# Reviewing a nanobody against a molybdopterin synthase sulfur carrier subunit

The starting design was a nanobody that lay with its CDR2 along a strand of the target, the molybdopterin synthase sulfur carrier subunit from Actinomycetes. Nothing was measured in the lab: every structure and outcome here was a computational prediction.

Target sequence: MRITLVIPQMLRSTADGAGRLRLSLEDRATLRQLLDELAISHPALERRLRDETRTLRRYVNFYVDGTECRALDGAATTLSDGAEVRIVPSVAGG

Starting nanobody: QVQLQESGGGLVQPGGSLRLSCAASGTTVRLDAAGWYRQAPGKERELVASIFGPNIEGYAESVEGRFTISRDNVKNTLYLQMNSLKPEDTAMYYCRDILRDSWGQGTQVTVSS

Folding the sequences together gives this model.
Amino acid sequence: MRITLVIPQMLRSTADGAGRLRLSLEDRATLRQLLDELAISHPALERRLRDETRTLRRYVNFYVDGTECRALDGAATTLSDGAEVRIVPSVAGG
Amino acid sequence: QVQLQESGGGLVQPGGSLRLSCAASGTTVRLDAAGWYRQAPGKERELVASIFGPNIEGYAESVEGRFTISRDNVKNTLYLQMNSLKPEDTAMYYCRDILRDSWGQGTQVTVSS
Repeated sequence: MRITLVIPQMLRSTADGAGRLRLSLEDRATLRQLLDELAISHPALERRLRDETRTLRRYVNFYVDGTECRALDGAATTLSDGAEVRIVPSVAGG
Repeated sequence: QVQLQESGGGLVQPGGSLRLSCAASGTTVRLDAAGWYRQAPGKERELVASIFGPNIEGYAESVEGRFTISRDNVKNTLYLQMNSLKPEDTAMYYCRDILRDSWGQGTQVTVSS
């Protein structure tokens, strides 16, 4: 199963400048499992996305094919083949 | 110590294609985390594409959909397939072993209009 992760400009330095990552995951993998793979390959990026308990940071939104994941199953949201996961930091966290 | 040798650069027309190769040699080296970078005259070196283990590839936004990174573990060789080339892709292209921070000598790619 192939997933595209879209990285916002402000986080690209944590991924060596990559704007997109393409990941091969097991079928029916969840957003949590995608982030667990990132913790291995891109630990600096993962630390910007989840806290030390591996909970999604409140000020980071994840859009799965255009739907924000908290309107779905949050980190347990199941991904489909070819899905796009877009990382969007909150600008209003002020 | 790993040694990296790039090849496959050259002169190509806009819209054309090239395939770059990077052969790794030296000790018992596997390119588990490796990438292609480029530097155009007067610009900073930038990531083009990267590969991490068997399941993750990274791409710069400017090359998304046009370039594909791959690896042959039997030949211990990293590849970059470059399609739909543009004059803006003109640069020296470098192979890098990311874990060891080792660089090749580079191969020139020139896309003339």

Residues are numbered sequentially along each chain, not by an antibody scheme. The nanobody's Asn55, Glu57 and Tyr59 paired backbone to backbone with the target's strand between Gly19 and Ser24, while its Phe52 and Ile56 packed alongside. Framework residues Glu61 and Glu64 formed salt bridges with the target's Arg12, Arg20 and Arg22. The nanobody's Tyr37, Leu47 and Arg96 gathered around the target's loop residue Asp16.

## 1. N55H, E57D and G58L

The first mutant changed three CDR2 residues. Asn55 hydrogen-bonded to the target's Ser24 and Glu37, Glu57 formed a salt bridge with its Arg2 and a backbone bond with its Arg22, and Gly58 grazed its Ala18, Arg20 and Leu21.

Built from the starting design, this mutant was predicted to be much the weaker binder. It had no reliable pose. A shorter acid may have fallen short of Arg2, or leucine may have crowded the strand, but the changes could not be separated.

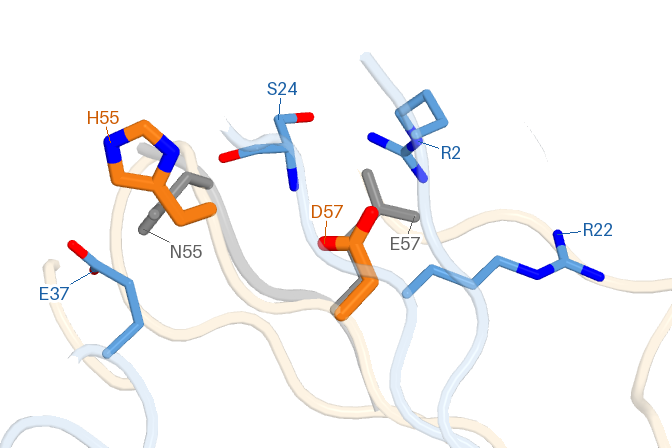
N55H and E57D overlaid on the earlier pose near the target's Arg2, Arg22, Ser24 and Glu37, with old side chains gray, new ones orange and target residues blue. In every panel, a dashed line is a polar contact in that particular model; some don't hold up in repeat predictions, and the text doesn't count them.

## 2. G58A

This change added a methyl group to Gly58, which lay lightly against the target's Ala18, Arg20 and Leu21.

The prediction placed G58A above the starting design, and it became the working design. Ala58 kept those faint contacts and also brushed the target's His42, although the nanobody's Asn55 lost its Glu37 bond and part of its hold on Ser24. The methyl probably filled a small gap or steadied the strand, since alanine is less flexible than glycine.

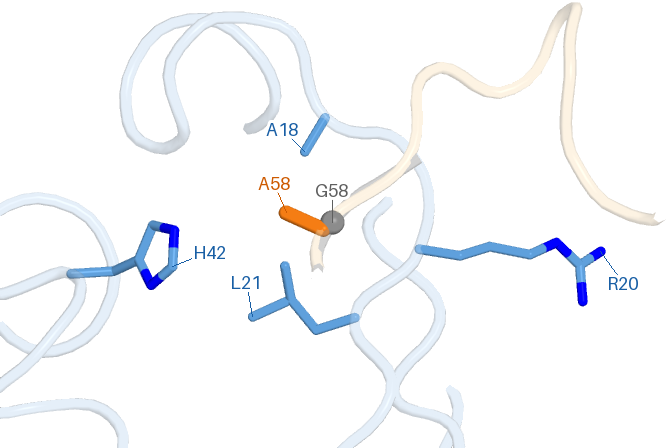
G58A beside the target's Ala18, Arg20, Leu21 and His42.

## 3. F52H

Phe52, in CDR2, packed against the target's Ser41 and His42, at the end of a helix. Histidine took its place.

Modeling suggested that the nanobody gained affinity, and F52H was carried forward. His52 touched the same pair, and the nanobody's Asn55 again packed against the target's Ser24. A ring with a polar group may have suited these polar neighbors better, though no new hydrogen bond appeared.

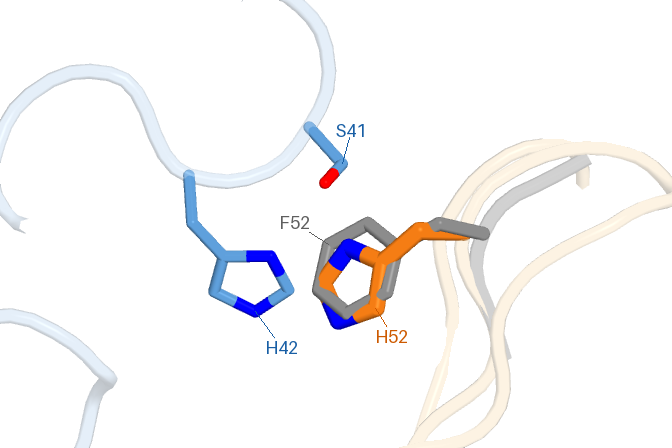
F52H beside the target's Ser41 and His42.

## 4. R30N

R30N removed a positive charge from CDR1, where Arg30 had no steady contact with the target.

Next to the working design, the mutant was expected to bind about equally well, and it was not kept. Asn30 also stayed clear of the target, so charge there seemed to matter little.

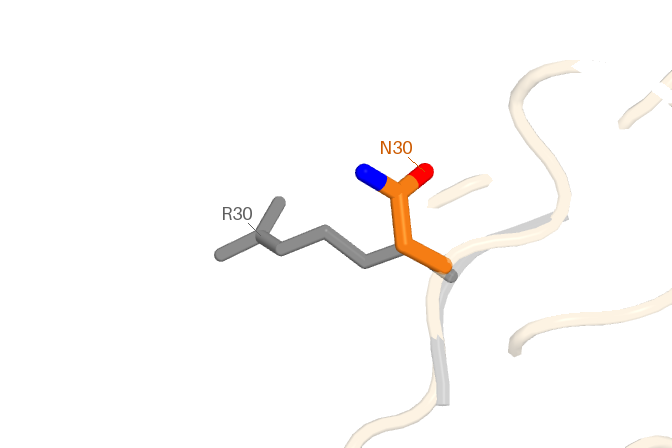
R30N, with no target residue close enough to draw.

## 5. V29A

This change trimmed Val29, another CDR1 residue off the interface, to alanine.

Here V29A kept predicted binding steady and was not adopted. Ala29 made no lasting contact either.

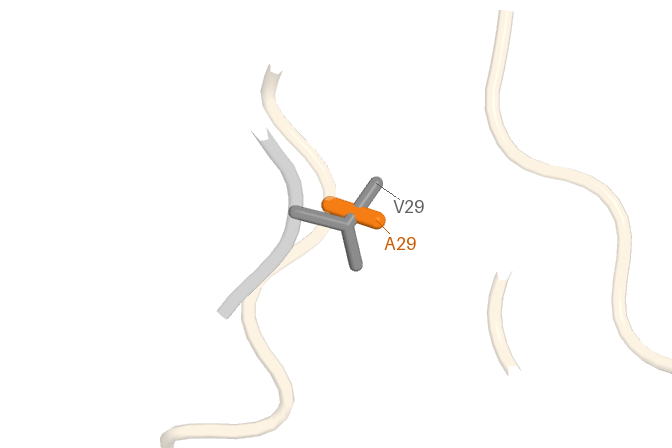
V29A, with no target residue in range.

## 6. T28G

T28G removed the side chain of Thr28, which did not engage the target.

The mutant was modeled as neither stronger nor weaker, so the working design stood. Gly28 remained out of contact, and any added loop flexibility had no evident cost.

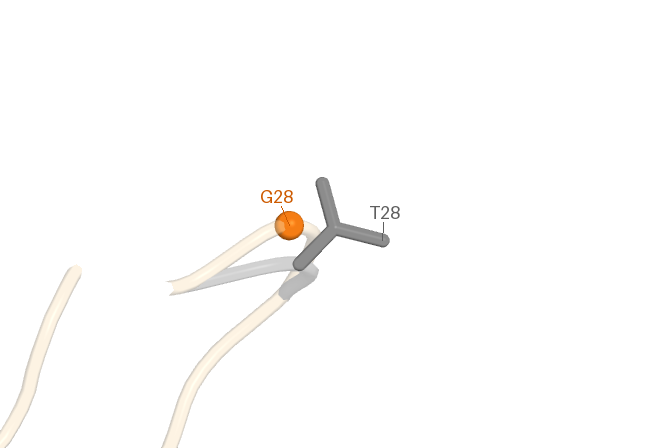
T28G, shown without nearby target residues.

## 7. E57R

This change reversed the charge of Glu57, the partner of the target's Arg2 and, through its backbone, of Arg22.

The prediction put E57R far below the working design. No dependable pose emerged. Arginine could not replace the salt bridge and was probably repelled by the two target arginines.

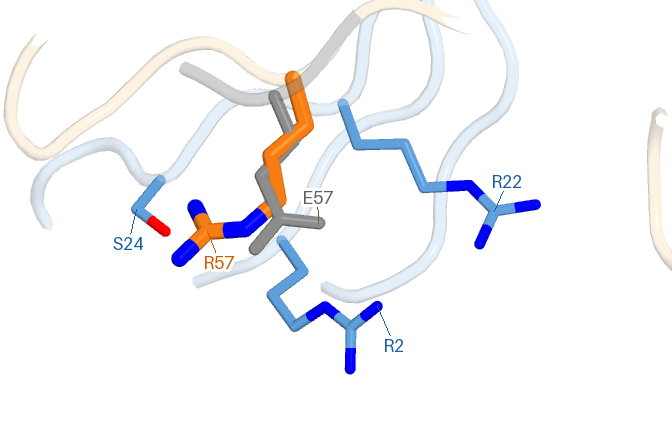
E57R near the target's Arg2, Arg22 and Ser24.

## 8. R100Y

Arg100, in CDR3, had no stable target contact and was replaced with tyrosine.

Modeling suggested that the nanobody retained its affinity, and the change was set aside. The aromatic ring found nothing on the target to pack against.

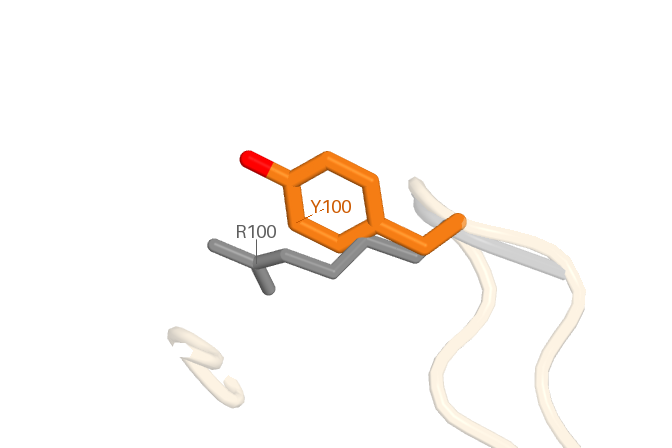
R100Y, with no target residue near enough to show.

## 9. V29A, A33V and I56V

Val29 and Ala33, in CDR1, lay off the interface. Ile56, in CDR2, by now packed against the target's Leu23 and Glu37.

This mutant was predicted to bind better than the working design and replaced it, with all three changes. Val56 kept both contacts and added the target's Ser41, while the nanobody's Asn55 stopped packing on Ser24. The shorter side chain may have fitted more snugly between the target's strand and helix. V29A alone had been neutral, but an indirect effect of A33V could not be excluded, so I56V could not be given sole credit.

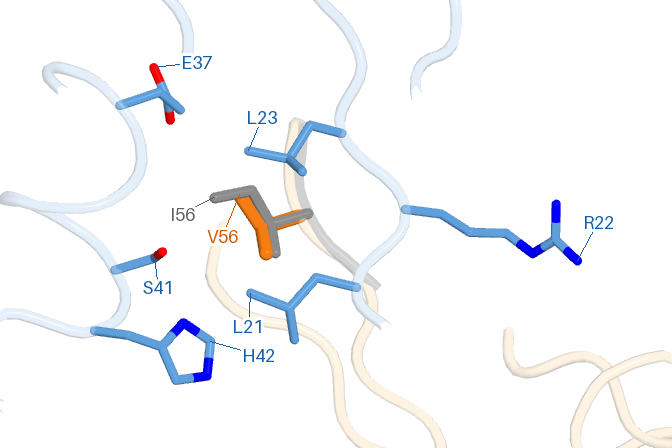
I56V among the target's Leu21, Arg22, Leu23, Glu37, Ser41 and His42.

## 10. E57W

E57W put a large, neutral ring in place of the glutamate that bridged to the target's Arg2.

Here the change lowered predicted binding sharply. Trp57 packed against the target's Arg2, Arg22 and Ser24 and kept its backbone bond, and the nanobody's Asn55 regained packing on Ser24. However, the salt bridge was gone, and the nanobody's Tyr59 lost its backbone bonds to Gly19 and Arg20 and its packing on Arg22. The extra packing apparently could not make up for the lost charge pair and loosened strand.

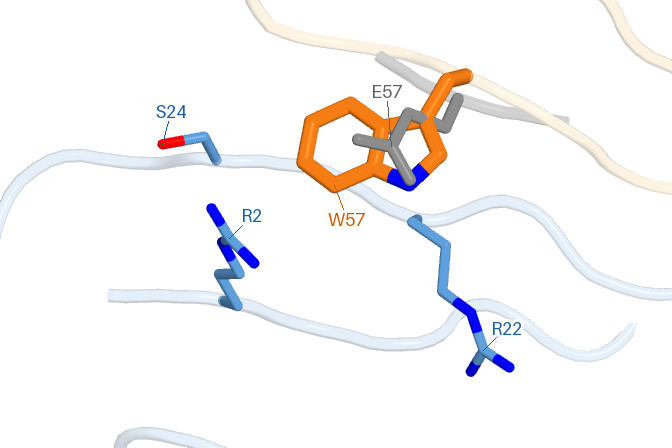
E57W beside the target's Arg2, Arg22 and Ser24.

## 11. H52Y, E57L and Y59T

His52 rested on the target's Ser41 and His42, and Glu57 paired with its Arg2. Tyr59 bonded to the backbone of its Gly19 and Arg20 and lay against Arg22.

The triple mutant was computed to be a far weaker binder than the working design. Its pose was too uncertain to interpret. Losing the acid at 57 fitted the earlier results, though the other changes may have contributed.

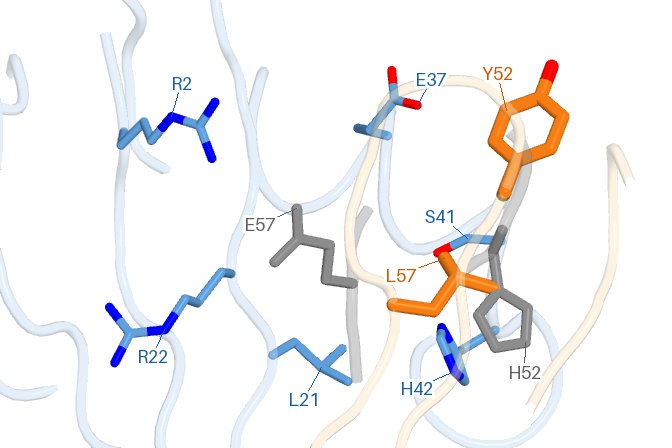
E57L and H52Y overlaid on the earlier pose near the target's Arg2, Leu21, Arg22, Glu37, Ser41 and His42.

## 12. A58Y

Tyrosine replaced Ala58, which just reached the target's Ala18, Arg20, Leu21 and His42.

A58Y fell far below the working design in the prediction, with no trustworthy pose. A space that accepted a methyl probably had no room for a ring, a limit that could also have affected leucine in the first mutant.

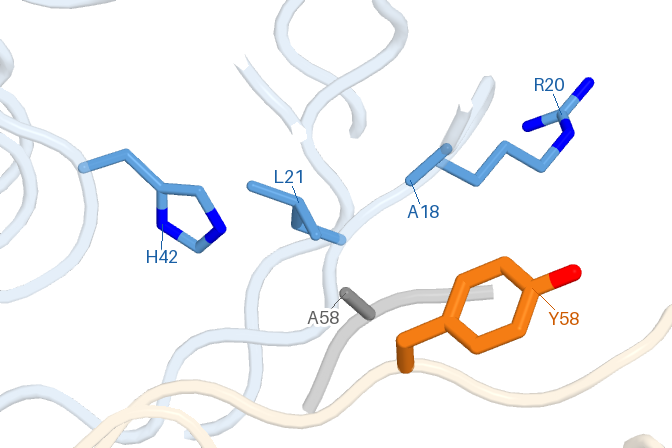
A58Y near the target's Ala18, Arg20, Leu21 and His42.

## 13. H52Y

This mutant changed only His52, the ring against the target's Ser41 and His42.

Modeling suggested that affinity was about unchanged, and histidine stayed. Tyr52 packed on the same pair, and the nanobody's Asn55 recovered its packing on Ser24. Both polar rings seemed acceptable, making H52Y an unlikely cause of the loss in mutant 11.

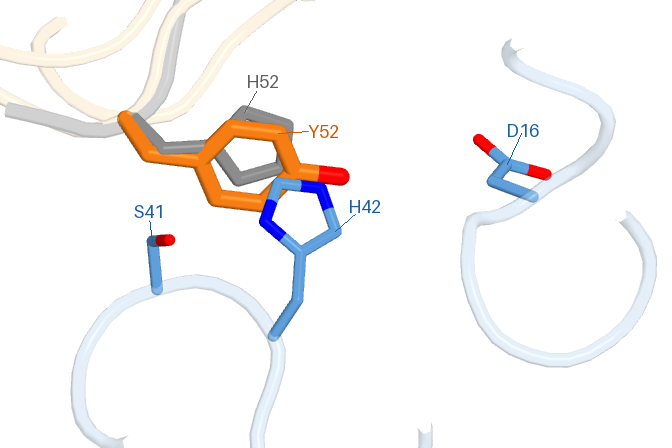
H52Y with the target's Asp16, Ser41 and His42.

## 14. Y59R

Y59R replaced the ring that lay against the target's Arg22, at a residue whose backbone paired with Gly19 and Arg20.

Next to the working design, the mutant was predicted to bind worse. Arg59 kept the backbone bonds but brought a positive charge close to Arg22, and the nanobody's Glu61 lost its salt bridge to the target's Arg12. Lost ring packing and repulsion were both plausible causes.

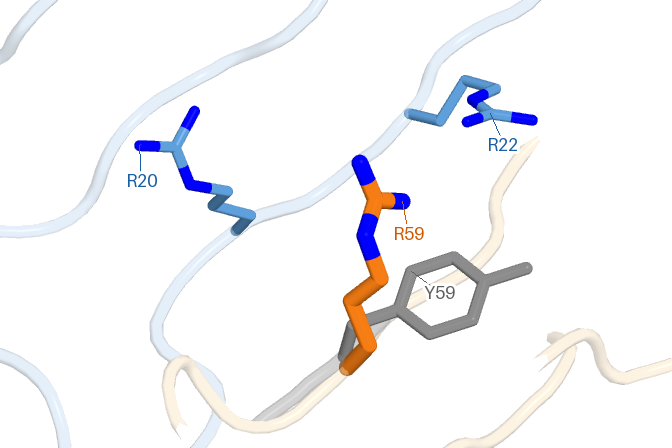
Y59R beside the target's Arg20 and Arg22.

## 15. D32P

Proline replaced Asp32, a CDR1 residue without a steady target contact.

Here D32P left predicted binding much as it was, and it was not kept. Pro32 made no steady contact either, and the loop appeared to tolerate its stiffer backbone.

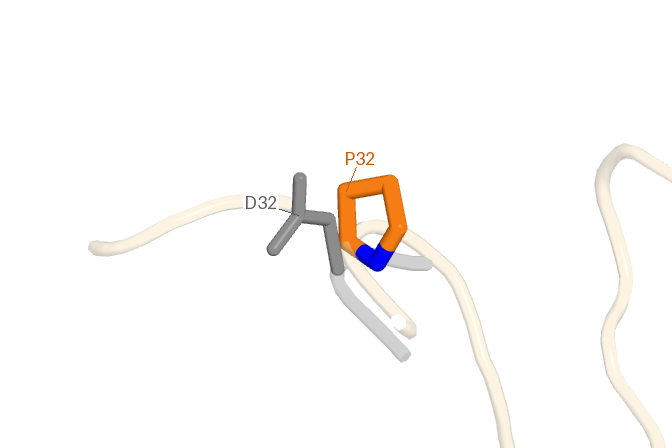
D32P, with no target residue close enough to appear.

## 16. H52N, E57R and R96L

His52 packed on the target's Ser41 and His42, and Glu57 bridged to its Arg2. Arg96, in CDR3, had begun in a salt bridge with the target's Asp16 but now only skimmed it.

This mutant was predicted to be much weaker than the working design and had no convincing pose. E57R alone had done the same, so little could be learned about the other two changes.

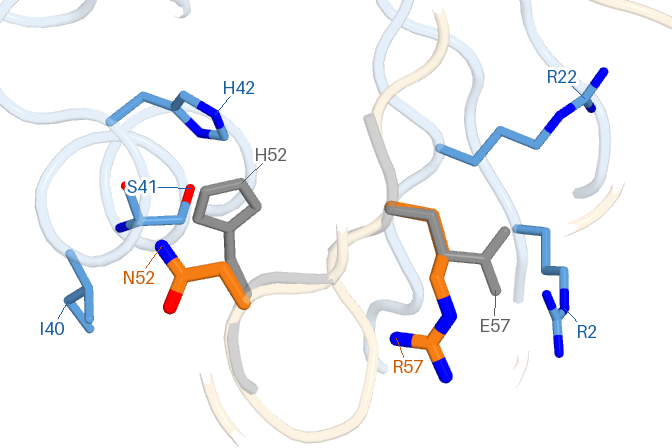
H52N and E57R overlaid on the earlier pose near the target's Arg2, Arg22, Ile40, Ser41 and His42.

## 17. H52T, N55S and Y59Q

These changes removed the rings of His52, on the target's Ser41 and His42, and Tyr59, on its Arg22. They also shortened Asn55, whose backbone bonded to the target's Ser24.

The prediction placed the mutant far below the working design. The backbone bonds survived and Ser55 packed on Ser24, but Thr52 reached only His42 and Gln59 no longer packed on Arg22. The nanobody's Tyr37 also lost packing on Asp16, and its Glu61 lost the bridge to Arg12. Strand pairing and Glu57 seemed insufficient without the surrounding contacts, though no single change could be blamed.

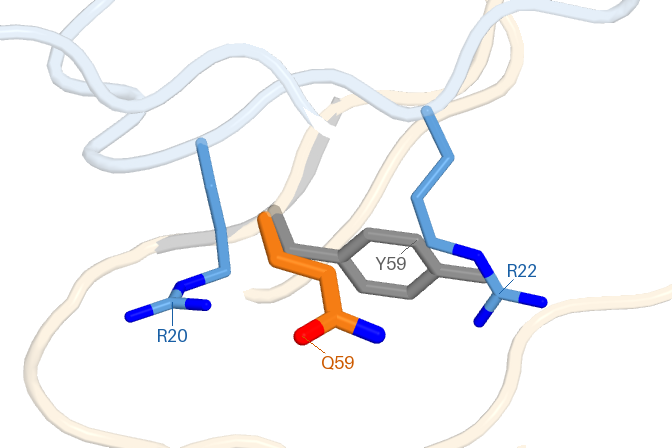
Y59Q beside the target's Arg20 and Arg22.

## 18. H52T, N55S and E57Y

This mutant altered His52 and Asn55, against the target's Ser41, His42 and Ser24, together with Glu57, the partner of its Arg2.

Modeling suggested that the nanobody lost much of its affinity, and no reliable pose remained. H52T and N55S had allowed a pose in the previous mutant, so removing Glu57 was the likeliest reason it vanished.

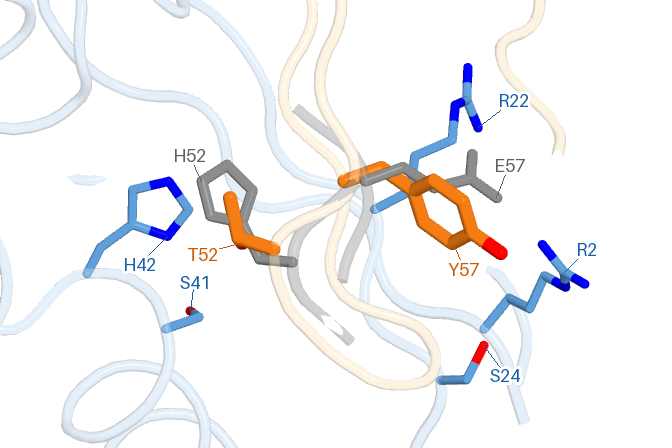
E57Y and H52T overlaid on the earlier pose near the target's Arg2, Arg22, Ser24, Ser41 and His42.

## The final design and what the target wants

The best design was mutant 9, carrying V29A, A33V, F52H, I56V and G58A. It was predicted to bind far better than the start, with a confidently modeled interface.

Final nanobody: QVQLQESGGGLVQPGGSLRLSCAASGTTARLDVAGWYRQAPGKERELVASIHGPNVEAYAESVEGRFTISRDNVKNTLYLQMNSLKPEDTAMYYCRDILRDSWGQGTQVTVSS

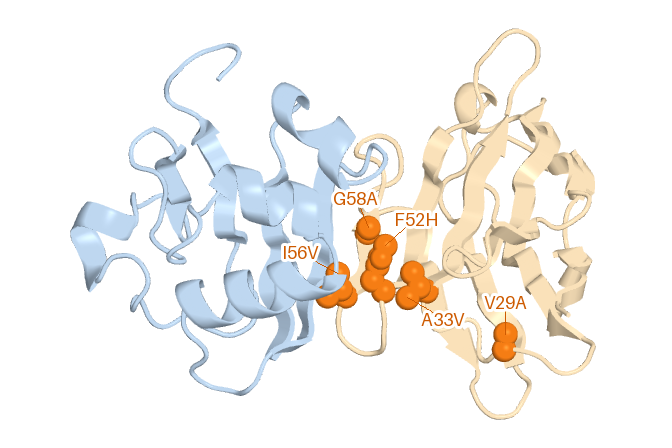
The final complex, with the target pale blue, the nanobody pale orange and side chains that differ from the start as orange spheres.

The predictions favored a CDR2 that paired with the target's strand through the backbones of nanobody residues 55, 57 and 59. They favored glutamate at 57, facing Arg2, and every mutant that replaced it fared far worse. The other preferred side chains were tyrosine at 59 against Arg22, alanine at 58, and histidine or tyrosine at 52 against Ser41 and His42. Valine at 56 suited the space by Leu23, Glu37 and Ser41, though it was never tested alone.

In the framework, Glu61 and Glu64 met the target's arginines, while Tyr37 and Leu47 covered its Asp16 loop. These contacts persisted in the final design, but the residues were never varied. Single changes away from the interface, in CDR1 or at 100, made little predicted difference. The predictions argued against positive charge at 57 or 59, bulk at 58, and giving up the rings at 52 and 59 together.